# Designing a minibinder against the terminase small subunit

The target is the terminase small subunit.

Target sequence: MSFMQLKEGKELITARNKIEKDLKQQLKDKNLTSPIYEDRVNAYLYYWDMEQNLLRDINERGFYVEYDNGGGQKGTRKNDSALLLQKYTKQAMDILQFLSLKPPSEVKNTGSELHDPAL

Starting binder: SSSSESERQAQEALKEVQKYYIELLKFLEEDDGGDEDEDEWWDKFFKSKKKMHQAVYRLVYIMNDSDDDDDDDDDDEDD

Backbone model:
């Protein structure tokens, strides 16, 4: 296992708990207590876990993997874990940006007044 | 071969991803400081994740730029 520190479960749990605690504390400090914010923290932690799993897969299987359609080796293809890792790190960044509190300045007024909420 | 060089470059990019992951863990351990301004805490955390994402983007770019097996598209999404 060359991934630098797929730390033991205990250390991974400690880091996760620290992230969760810090994120929740920051939200609490900003008085953002709606359940949607806690849901976003949980989503970030999910992506954090997925990122670790994807990195491990890349270390174990490499960047190109054999694909086998049941009859023999047809060839190689890119390991999808790298593509998913790119997607998940982007999602995690988007969640952090959302939690860091700057709603896009353009949305400030469009949501509640201009459109009849009866829709 | 050039495929071997591309894999070496991809490995270097992967090491960068791991580097920024390690730096994030060190930030979490040392954030003891805890007294930092809230905005600086978010900025550091987001910056670390952004650097990680940039390294992942480079990794995928290297994997795609090899070109040697771009024929994988044969069944994009025929399903």
């Amino acid at each position: 296992m060359s991934f630098m520190q797929l730390k033991e479960g205990k250390e991974l749990i400690t880091a996760r708990n620290k992230i969760e605690k810090d994120l929740k504390q920051q939200l609490k400090d900003k008085n953002l207590t709606s359940p949607i914010y806690e849901d976003r923290v949980n989503a970030y932690l999910y992506y954090w876990d997925m990122e670790q799993n994807l990195l491990r897969d890349i270390n174990e299987r490499g960047f190109y993997v054999e694909y086998d359609n049941g009859g023999g080796q047809k060839g190689t293809r890119k390991n999808d874990s790298a593509l998913l890792l790119q997607k998940y790190t982007k999602q995690a960044m988007d969640i952090l940006q959302f939690l860091s509190l700057k709603p896009p300045s353009e949305v400030k007024n469009t949501g509640s007044e201009l459109h009849d909420p009866a829709l | 071969s050039s495929s071997s060089e591309s894999e070496r470059q991809a490995q270097e990019a992967l090491k960068e991803v791991q580097k920024y992951y390690i730096e994030l863990l060190k930030f979490l351990e040392e954030d003891d400081g805890g007294d930092e301004d809230e905005d600086e805490w978010w900025d550091k955390f987001f910056k670390s994740k952004k650097k990680m994402h940039q390294a992942v983007y480079r990794l995928v770019y290297i994997m795609n730029d090899s070109d040697d097996d771009d024929d994988d598209d044969d069944d994009d999404e025929d399903d």

All structures and binding outcomes here are computed predictions, not measurements.

## Helix 1 and the target's N-terminal region

The starting binder is the first template, and its Leu25 rests against target Lys7 and Trp48. What is the expected affinity change for leucine 25 to proline?

Result: A predicted decrease. Pro25 keeps no lasting target contact, and proline, lacking a backbone NH, probably also disturbs helix 1.

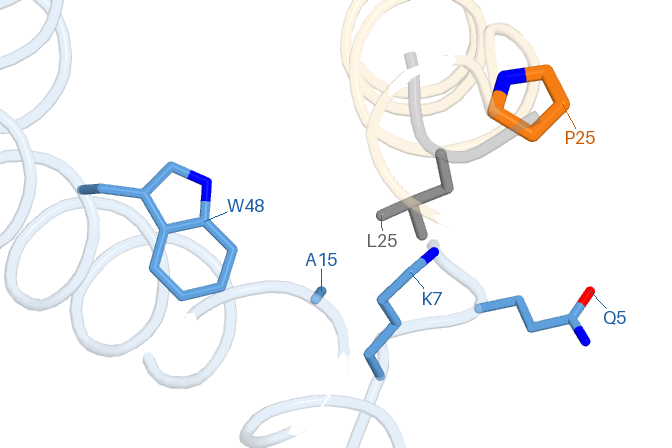
Leucine 25 (gray) to proline (orange), with target residues including Lys7, Ala15 and Trp48 in blue. Throughout, dashed lines are the polar contacts of just the one model drawn; the discussion ignores those that don't recur across predictions.

Binder Gln18 touches target Met4. Can glutamine 18 to tyrosine be ordered without fear of losing binding?

Result: Yes, predicted binding holds steady. The ring reaches target Met4, Leu6 and Asn59 and hydrogen-bonds to the Leu55 backbone. These extra contacts bring no evident benefit, so the template stays.

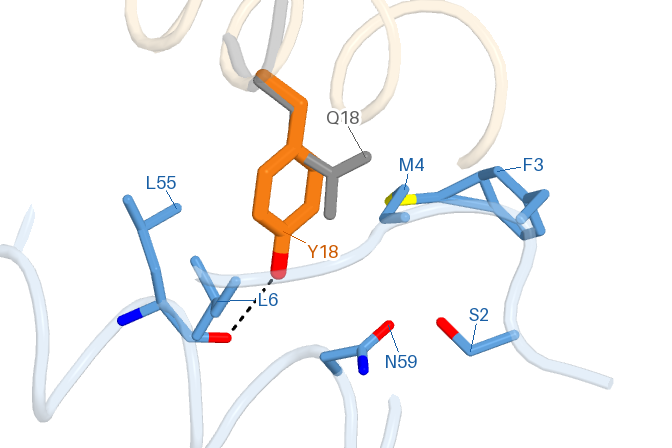
Glutamine 18 to tyrosine, with target Met4, Leu6, Leu55 and Asn59.

Binder Leu14 lies against target Ile58 and Phe63, while binder Asn64, in helix 2, grazes target Lys78. Would leucine 14 to arginine with asparagine 64 to glutamate beat the template?

Result: Probably not; it is predicted to fall far short. The binder cannot be placed reliably. A charge in a hydrophobic patch is a plausible cause, but neither substitution is tested alone.

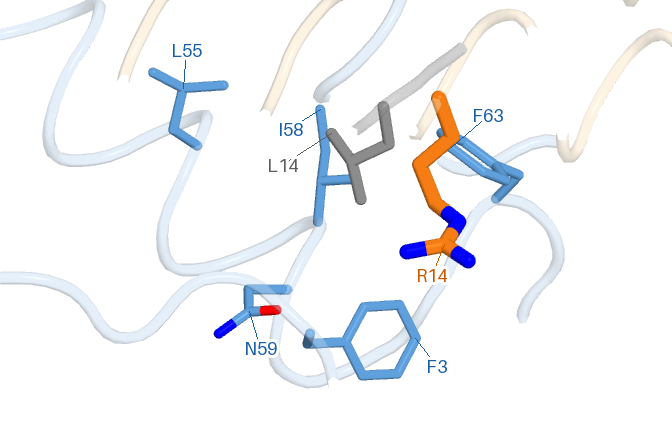
Leucine 14 to arginine, with target Ile58 and Phe63.

Binder Gln18 touches target Met4, and binder Lys50, in helix 2, touches target Met93. Does glutamine 18 to phenylalanine with lysine 50 to methionine improve recognition?

Result: No, predicted recognition worsens. Phe18 meets target Phe3, Leu55 and Asn59, and Met50 keeps the same partner. Binder Trp42 loses its hydrogen bond to target Gln26, which may matter, though the substitution responsible is unclear.

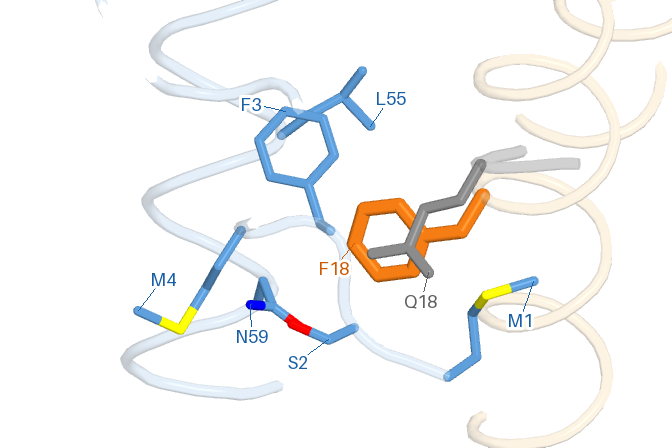
Glutamine 18 to phenylalanine, with target Phe3, Leu55 and Asn59.

## The contact faces of both helices

In helix 2, Lys49 lies among target Tyr44, Ala92, Met93 and Leu96 and forms a salt bridge with Glu51. Binder Val60 contacts target Ala82, Leu83 and Gln86. How should affinity change with lysine 49 to glycine plus valine 60 to leucine?

Result: A large predicted decrease. No dependable bound structure emerges. Glycine removes the charged side chain and may loosen the helix, while leucine may crowd its site; their effects cannot be separated.

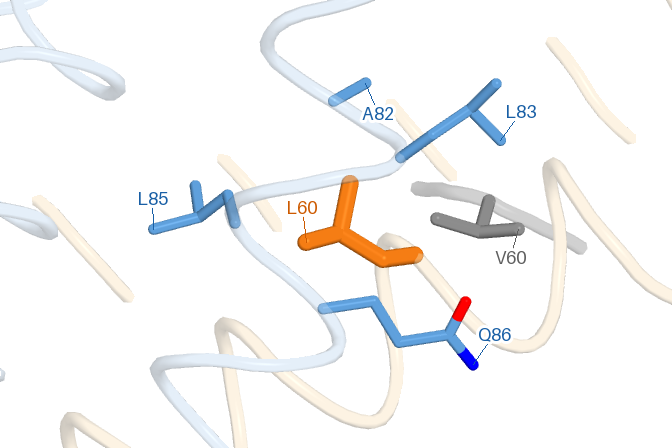
Valine 60 to leucine, with target Ala82, Leu83, Leu85 and Gln86.

Binder Leu14 contacts target Ile58 and Phe63. Is leucine 14 to isoleucine safe to order?

Result: Yes, binding is expected to hold steady, though the template keeps leucine. Ile14 retains target Phe63 and trades Ile58 for Phe3 and Met4, suggesting that a similar hydrophobic side chain serves about equally well.

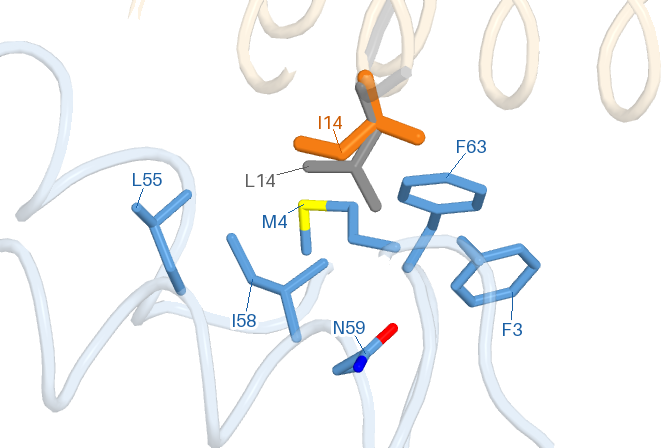
Leucine 14 to isoleucine, with target Phe3, Met4, Ile58 and Phe63.

Phe45, in helix 2, nestles among target Ile19, Leu23, Tyr44 and Leu96; binder Asp69 has no regular partner. Would phenylalanine 45 to tyrosine with aspartate 69 to glutamine outdo the template?

Result: Probably not; modelled binding falls short. Tyr45 hydrogen-bonds to target Tyr44 but loses Ile19 and Leu23, while binder Gln69 stays unengaged. The hydroxyl may suit this largely nonpolar pocket poorly.

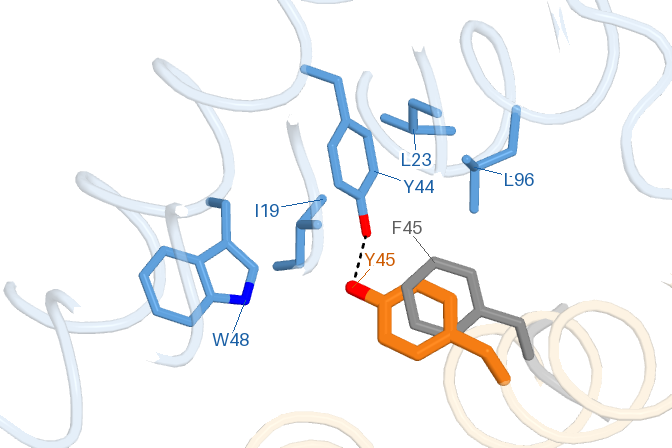
Phenylalanine 45 to tyrosine, with target Ile19, Leu23, Tyr44 and Leu96.

Tyr21, in helix 1, touches target Met4 and Trp48 and hydrogen-bonds to Gln52. Binder Phe46 covers target Met93, Leu96 and Gln97. Does tyrosine 21 to tryptophan with phenylalanine 46 to isoleucine confer better recognition?

Result: No, predicted recognition is essentially unaffected. Trp21 spans target Phe3, Trp48, Glu51, Gln52 and Leu55, whereas binder Ile46 keeps only target Leu96. A gain may offset a loss, and neither substitution is kept.

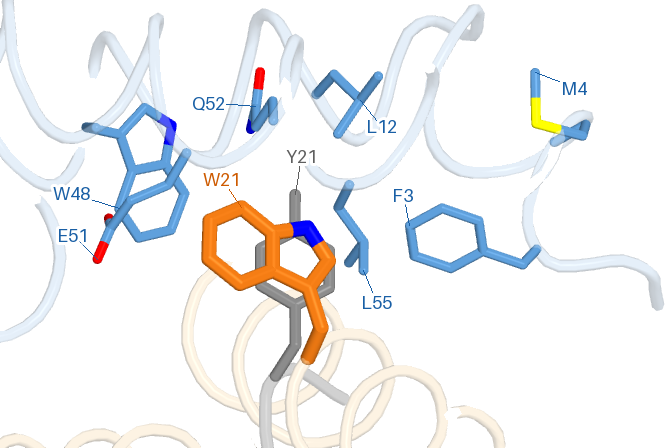
Tyrosine 21 to tryptophan, with target Phe3, Trp48, Glu51 and Gln52.

Binder Lys49 pairs with target Glu51 and runs alongside Tyr44, Ala92, Met93 and Leu96. What affinity change is expected from lysine 49 to phenylalanine?

Result: A large predicted decrease, with no trustworthy placement of the binder. Lysine offers a flexible hydrocarbon stem and a charged tip. A rigid ring cannot make the salt bridge and may not fit.

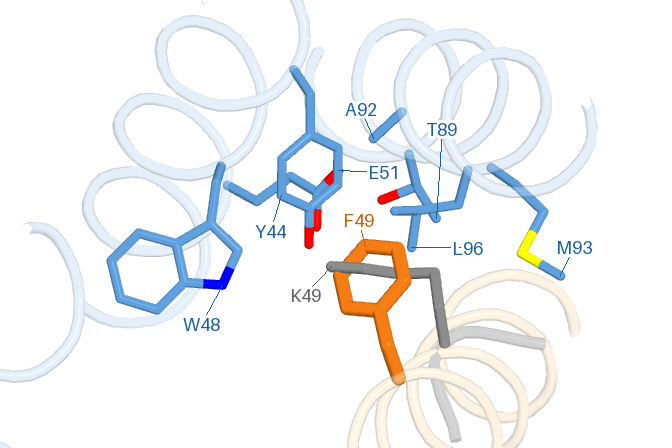
Lysine 49 to phenylalanine, with target Tyr44, Glu51, Met93 and Leu96.

Along helix 2, Val56 touches target Leu85 and Gln86, and binder Ser66 hydrogen-bonds to target Tyr64. Can valine 56 to asparagine with serine 66 to lysine be ordered without worry?

Result: No, predicted binding drops. Asn56 keeps both neighbours and hydrogen-bonds to target Thr89, which loses its bond to binder His53. Lys66 touches target Tyr64 without a hydrogen bond. Either loss could contribute.

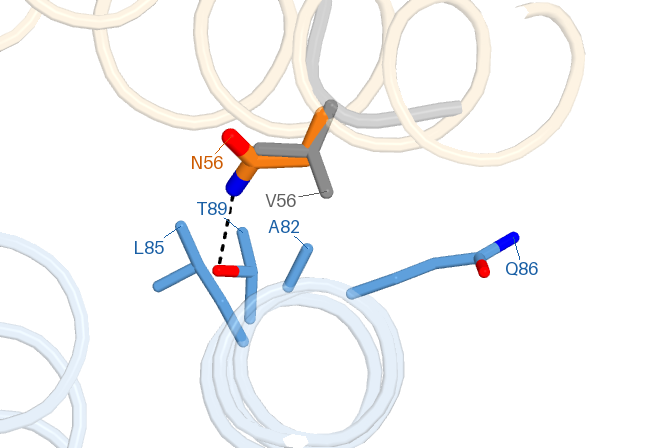
Valine 56 to asparagine, with target Leu85, Gln86 and Thr89.

## Around target Ala15 and Leu85

Binder Leu25 sits against target Lys7 and Trp48. If built, would the leucine 25 to isoleucine variant beat the template?

Result: Most likely, yes; predicted binding improves, and this becomes the template. Ile25 contacts target Ala15, binder Tyr21 switches its hydrogen bond from target Gln52 to Glu51, and binder Asp67 gains a salt bridge to target Lys78. The different branching may seat the helices better.

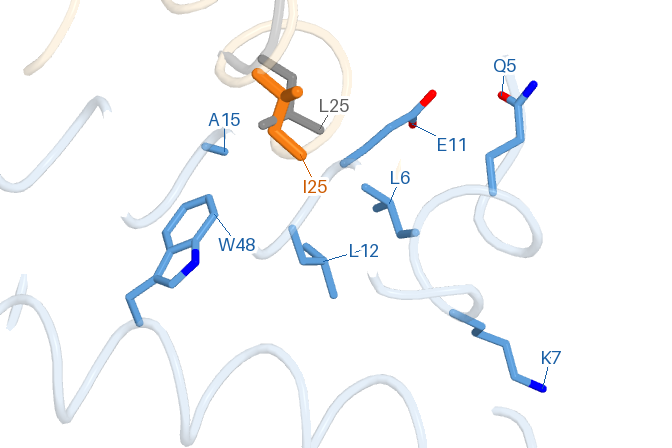
Leucine 25 to isoleucine, with target Lys7, Ala15 and Trp48.

Binder Gln18 now touches target Phe3, while binder Val56 meets target Leu85 and Gln86. Does glutamine 18 to phenylalanine with valine 56 to isoleucine improve recognition?

Result: No, computed recognition worsens. Phe18 adds target Leu55 and Ile56 adds target Thr89, but binder Lys49 and Val60 lose target Ala92 and Leu83, respectively. Extra bulk may nudge helix 2 out of place.

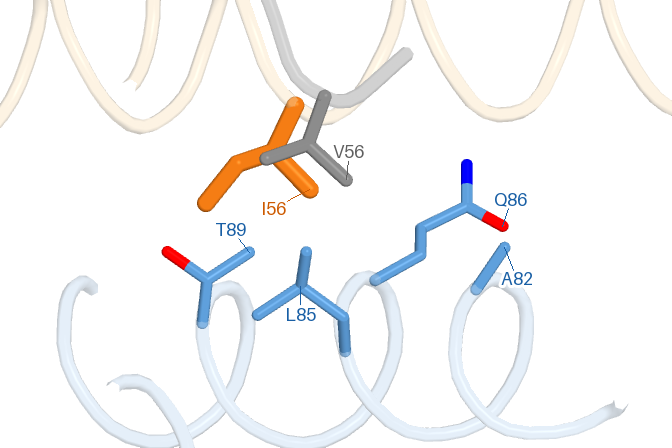
Valine 56 to isoleucine, with target Leu85, Gln86 and Thr89.

Binder Ile25 contacts target Ala15, and Asp75, in the binder's tail, has no steady partner. What should happen to affinity with isoleucine 25 to tryptophan plus aspartate 75 to glycine?

Result: A large predicted decrease. Trp25 reaches target Lys7, Glu11, Leu12, Ala15 and Trp48, but the binder shifts and its Tyr21 leaves target Trp48. Gly75 remains unengaged, so the oversized ring is the likelier cause.

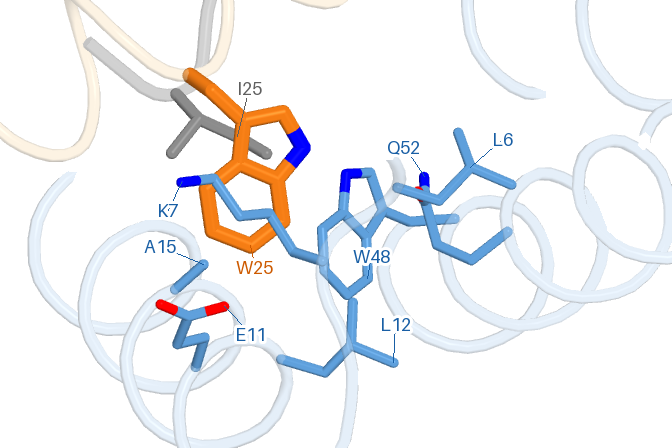
Isoleucine 25 to tryptophan, with target Lys7, Glu11, Ala15 and Trp48.

## The target's aromatic patches and their surroundings

Ala10, in helix 1, touches target Phe63; binder Met52, in helix 2, has no consistent contact. Can alanine 10 to methionine with methionine 52 to glutamine be ordered without risking binding?

Result: Yes, binding is predicted to improve, and both substitutions join the template. Met10 reaches target Phe63 and Tyr64, while binder Gln52 brushes target Glu51. Binder Trp41 and Phe45 pick up target Leu23. Methionine's flexible chain plausibly suits the aromatic rings, but either substitution could be responsible.

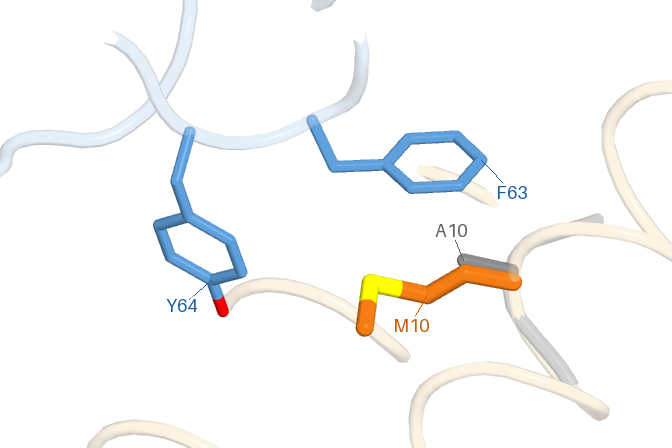
Alanine 10 to methionine, with target Phe63 and Tyr64.

Binder Tyr21 contacts target Phe3, Trp48, Gln52 and Leu55 and hydrogen-bonds to Glu51; binder Tyr57 skims target Gln86. Would tyrosine 21 to asparagine with tyrosine 57 to aspartate beat the template?

Result: Probably not; they are predicted to be even, so the template stands. Asn21 hydrogen-bonds to target Trp48 and Gln52, and binder Asp57 to target Gln86, perhaps compensating for lost ring contacts.

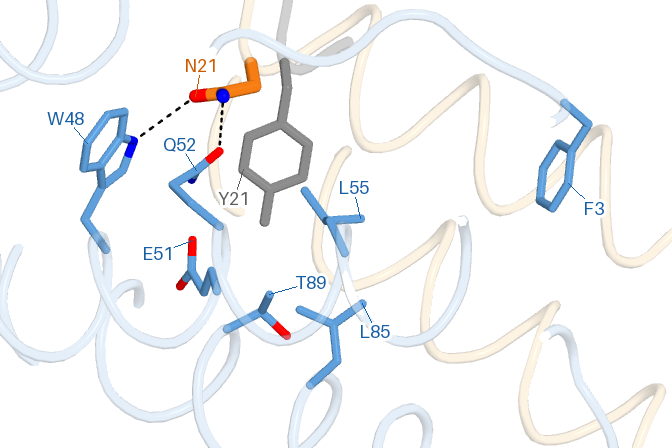
Tyrosine 21 to asparagine, with target Trp48, Glu51 and Gln52.

Binder Gln18 rests on target Phe3. Does glutamine 18 to phenylalanine alone confer improved recognition?

Result: No, modelled recognition is about the same, and glutamine stays. The ring adds target Leu55 and Asn59, but binder Val17 loses that same leucine, so contacts may simply be redistributed.

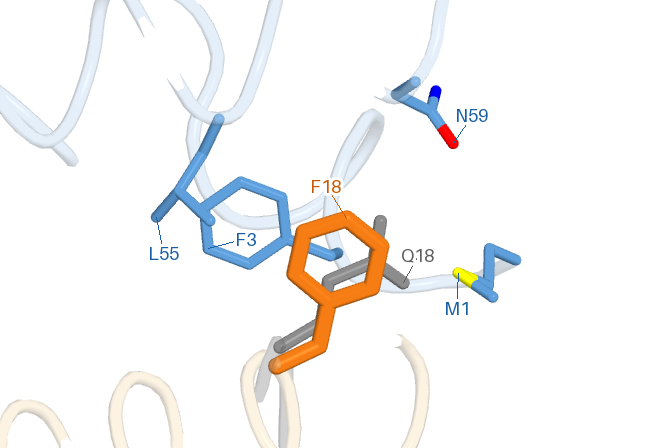
Glutamine 18 to phenylalanine, with target Met1, Phe3, Leu55 and Asn59.

Binder Gln18 meets target Phe3, and binder Phe45 sits among target Ile19, Leu23, Tyr44 and Leu96. What is the expected affinity change for glutamine 18 to phenylalanine with phenylalanine 45 to tyrosine?

Result: A predicted decrease. Tyr45 again gains a hydrogen bond to target Tyr44 and loses Ile19 and Leu23. Binder Phe18 makes the same contacts as when it is neutral alone, which points to the hydroxyl disrupting hydrophobic packing.

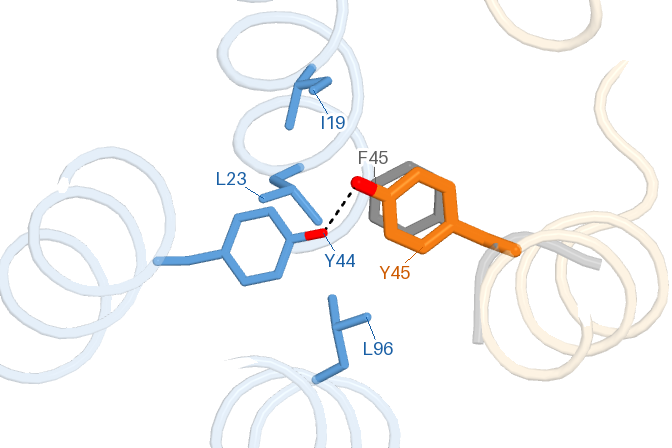
Phenylalanine 45 to tyrosine, with target Ile19, Leu23, Tyr44 and Leu96.

Binder Lys15, in helix 1, makes no persistent target contact. Is lysine 15 to asparagine safe to order?

Result: Yes, predicted binding holds steady, probably because Asn15 also stays off the interface. Binder Asp67 loses its salt bridge to target Lys78 at no apparent cost. The template is unchanged.

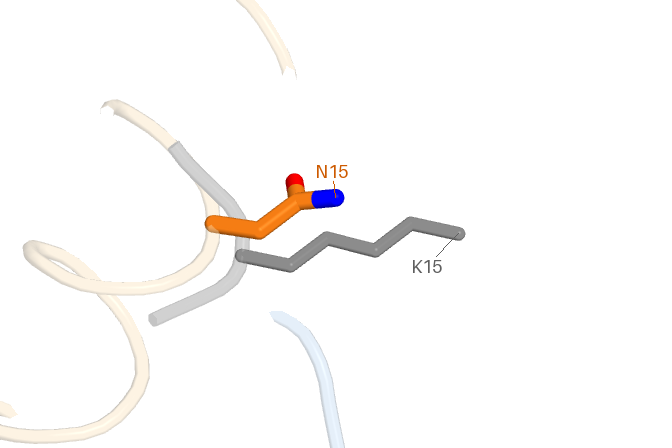
Lysine 15 to asparagine, with no target residue near enough to draw.

## The whole interface

The best design carries leucine 25 to isoleucine, alanine 10 to methionine and methionine 52 to glutamine. It is predicted to bind far better than the starting binder, with a confidently modelled interface.

Final binder: SSSSESERQMQEALKEVQKYYIELIKFLEEDDGGDEDEDEWWDKFFKSKKKQHQAVYRLVYIMNDSDDDDDDDDDDEDD

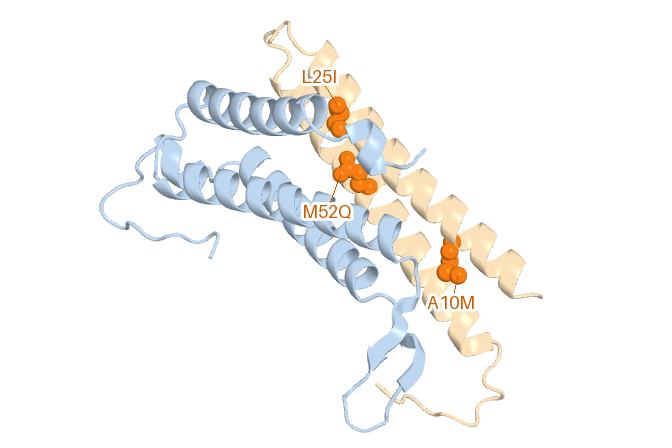
The final complex, with the target pale blue, the binder pale orange and the substituted side chains as orange spheres.

On binder helix 2, the predictions favor lysine at 49, pairing with target Glu51, and phenylalanine at 45, filling a hydrophobic pocket. Binder Trp41, Trp42, His53 and Met63 also line the interface, though no variant tests them. Valine is the safer choice at 56 and 60, on evidence from paired substitutions only.

On helix 1, they favor isoleucine at 25, a medium-sized hydrophobic residue at 14, and methionine at 10, accompanied by glutamine at 52 on helix 2. Positions 15, 18 and 21 appear more tolerant.

The predictions argue against replacing binder Lys49, putting tyrosine at 45, placing proline or probably tryptophan at 25, and possibly introducing charge at 14. They favor side chains that fit while preserving neighbouring contacts over those that merely touch more of the target.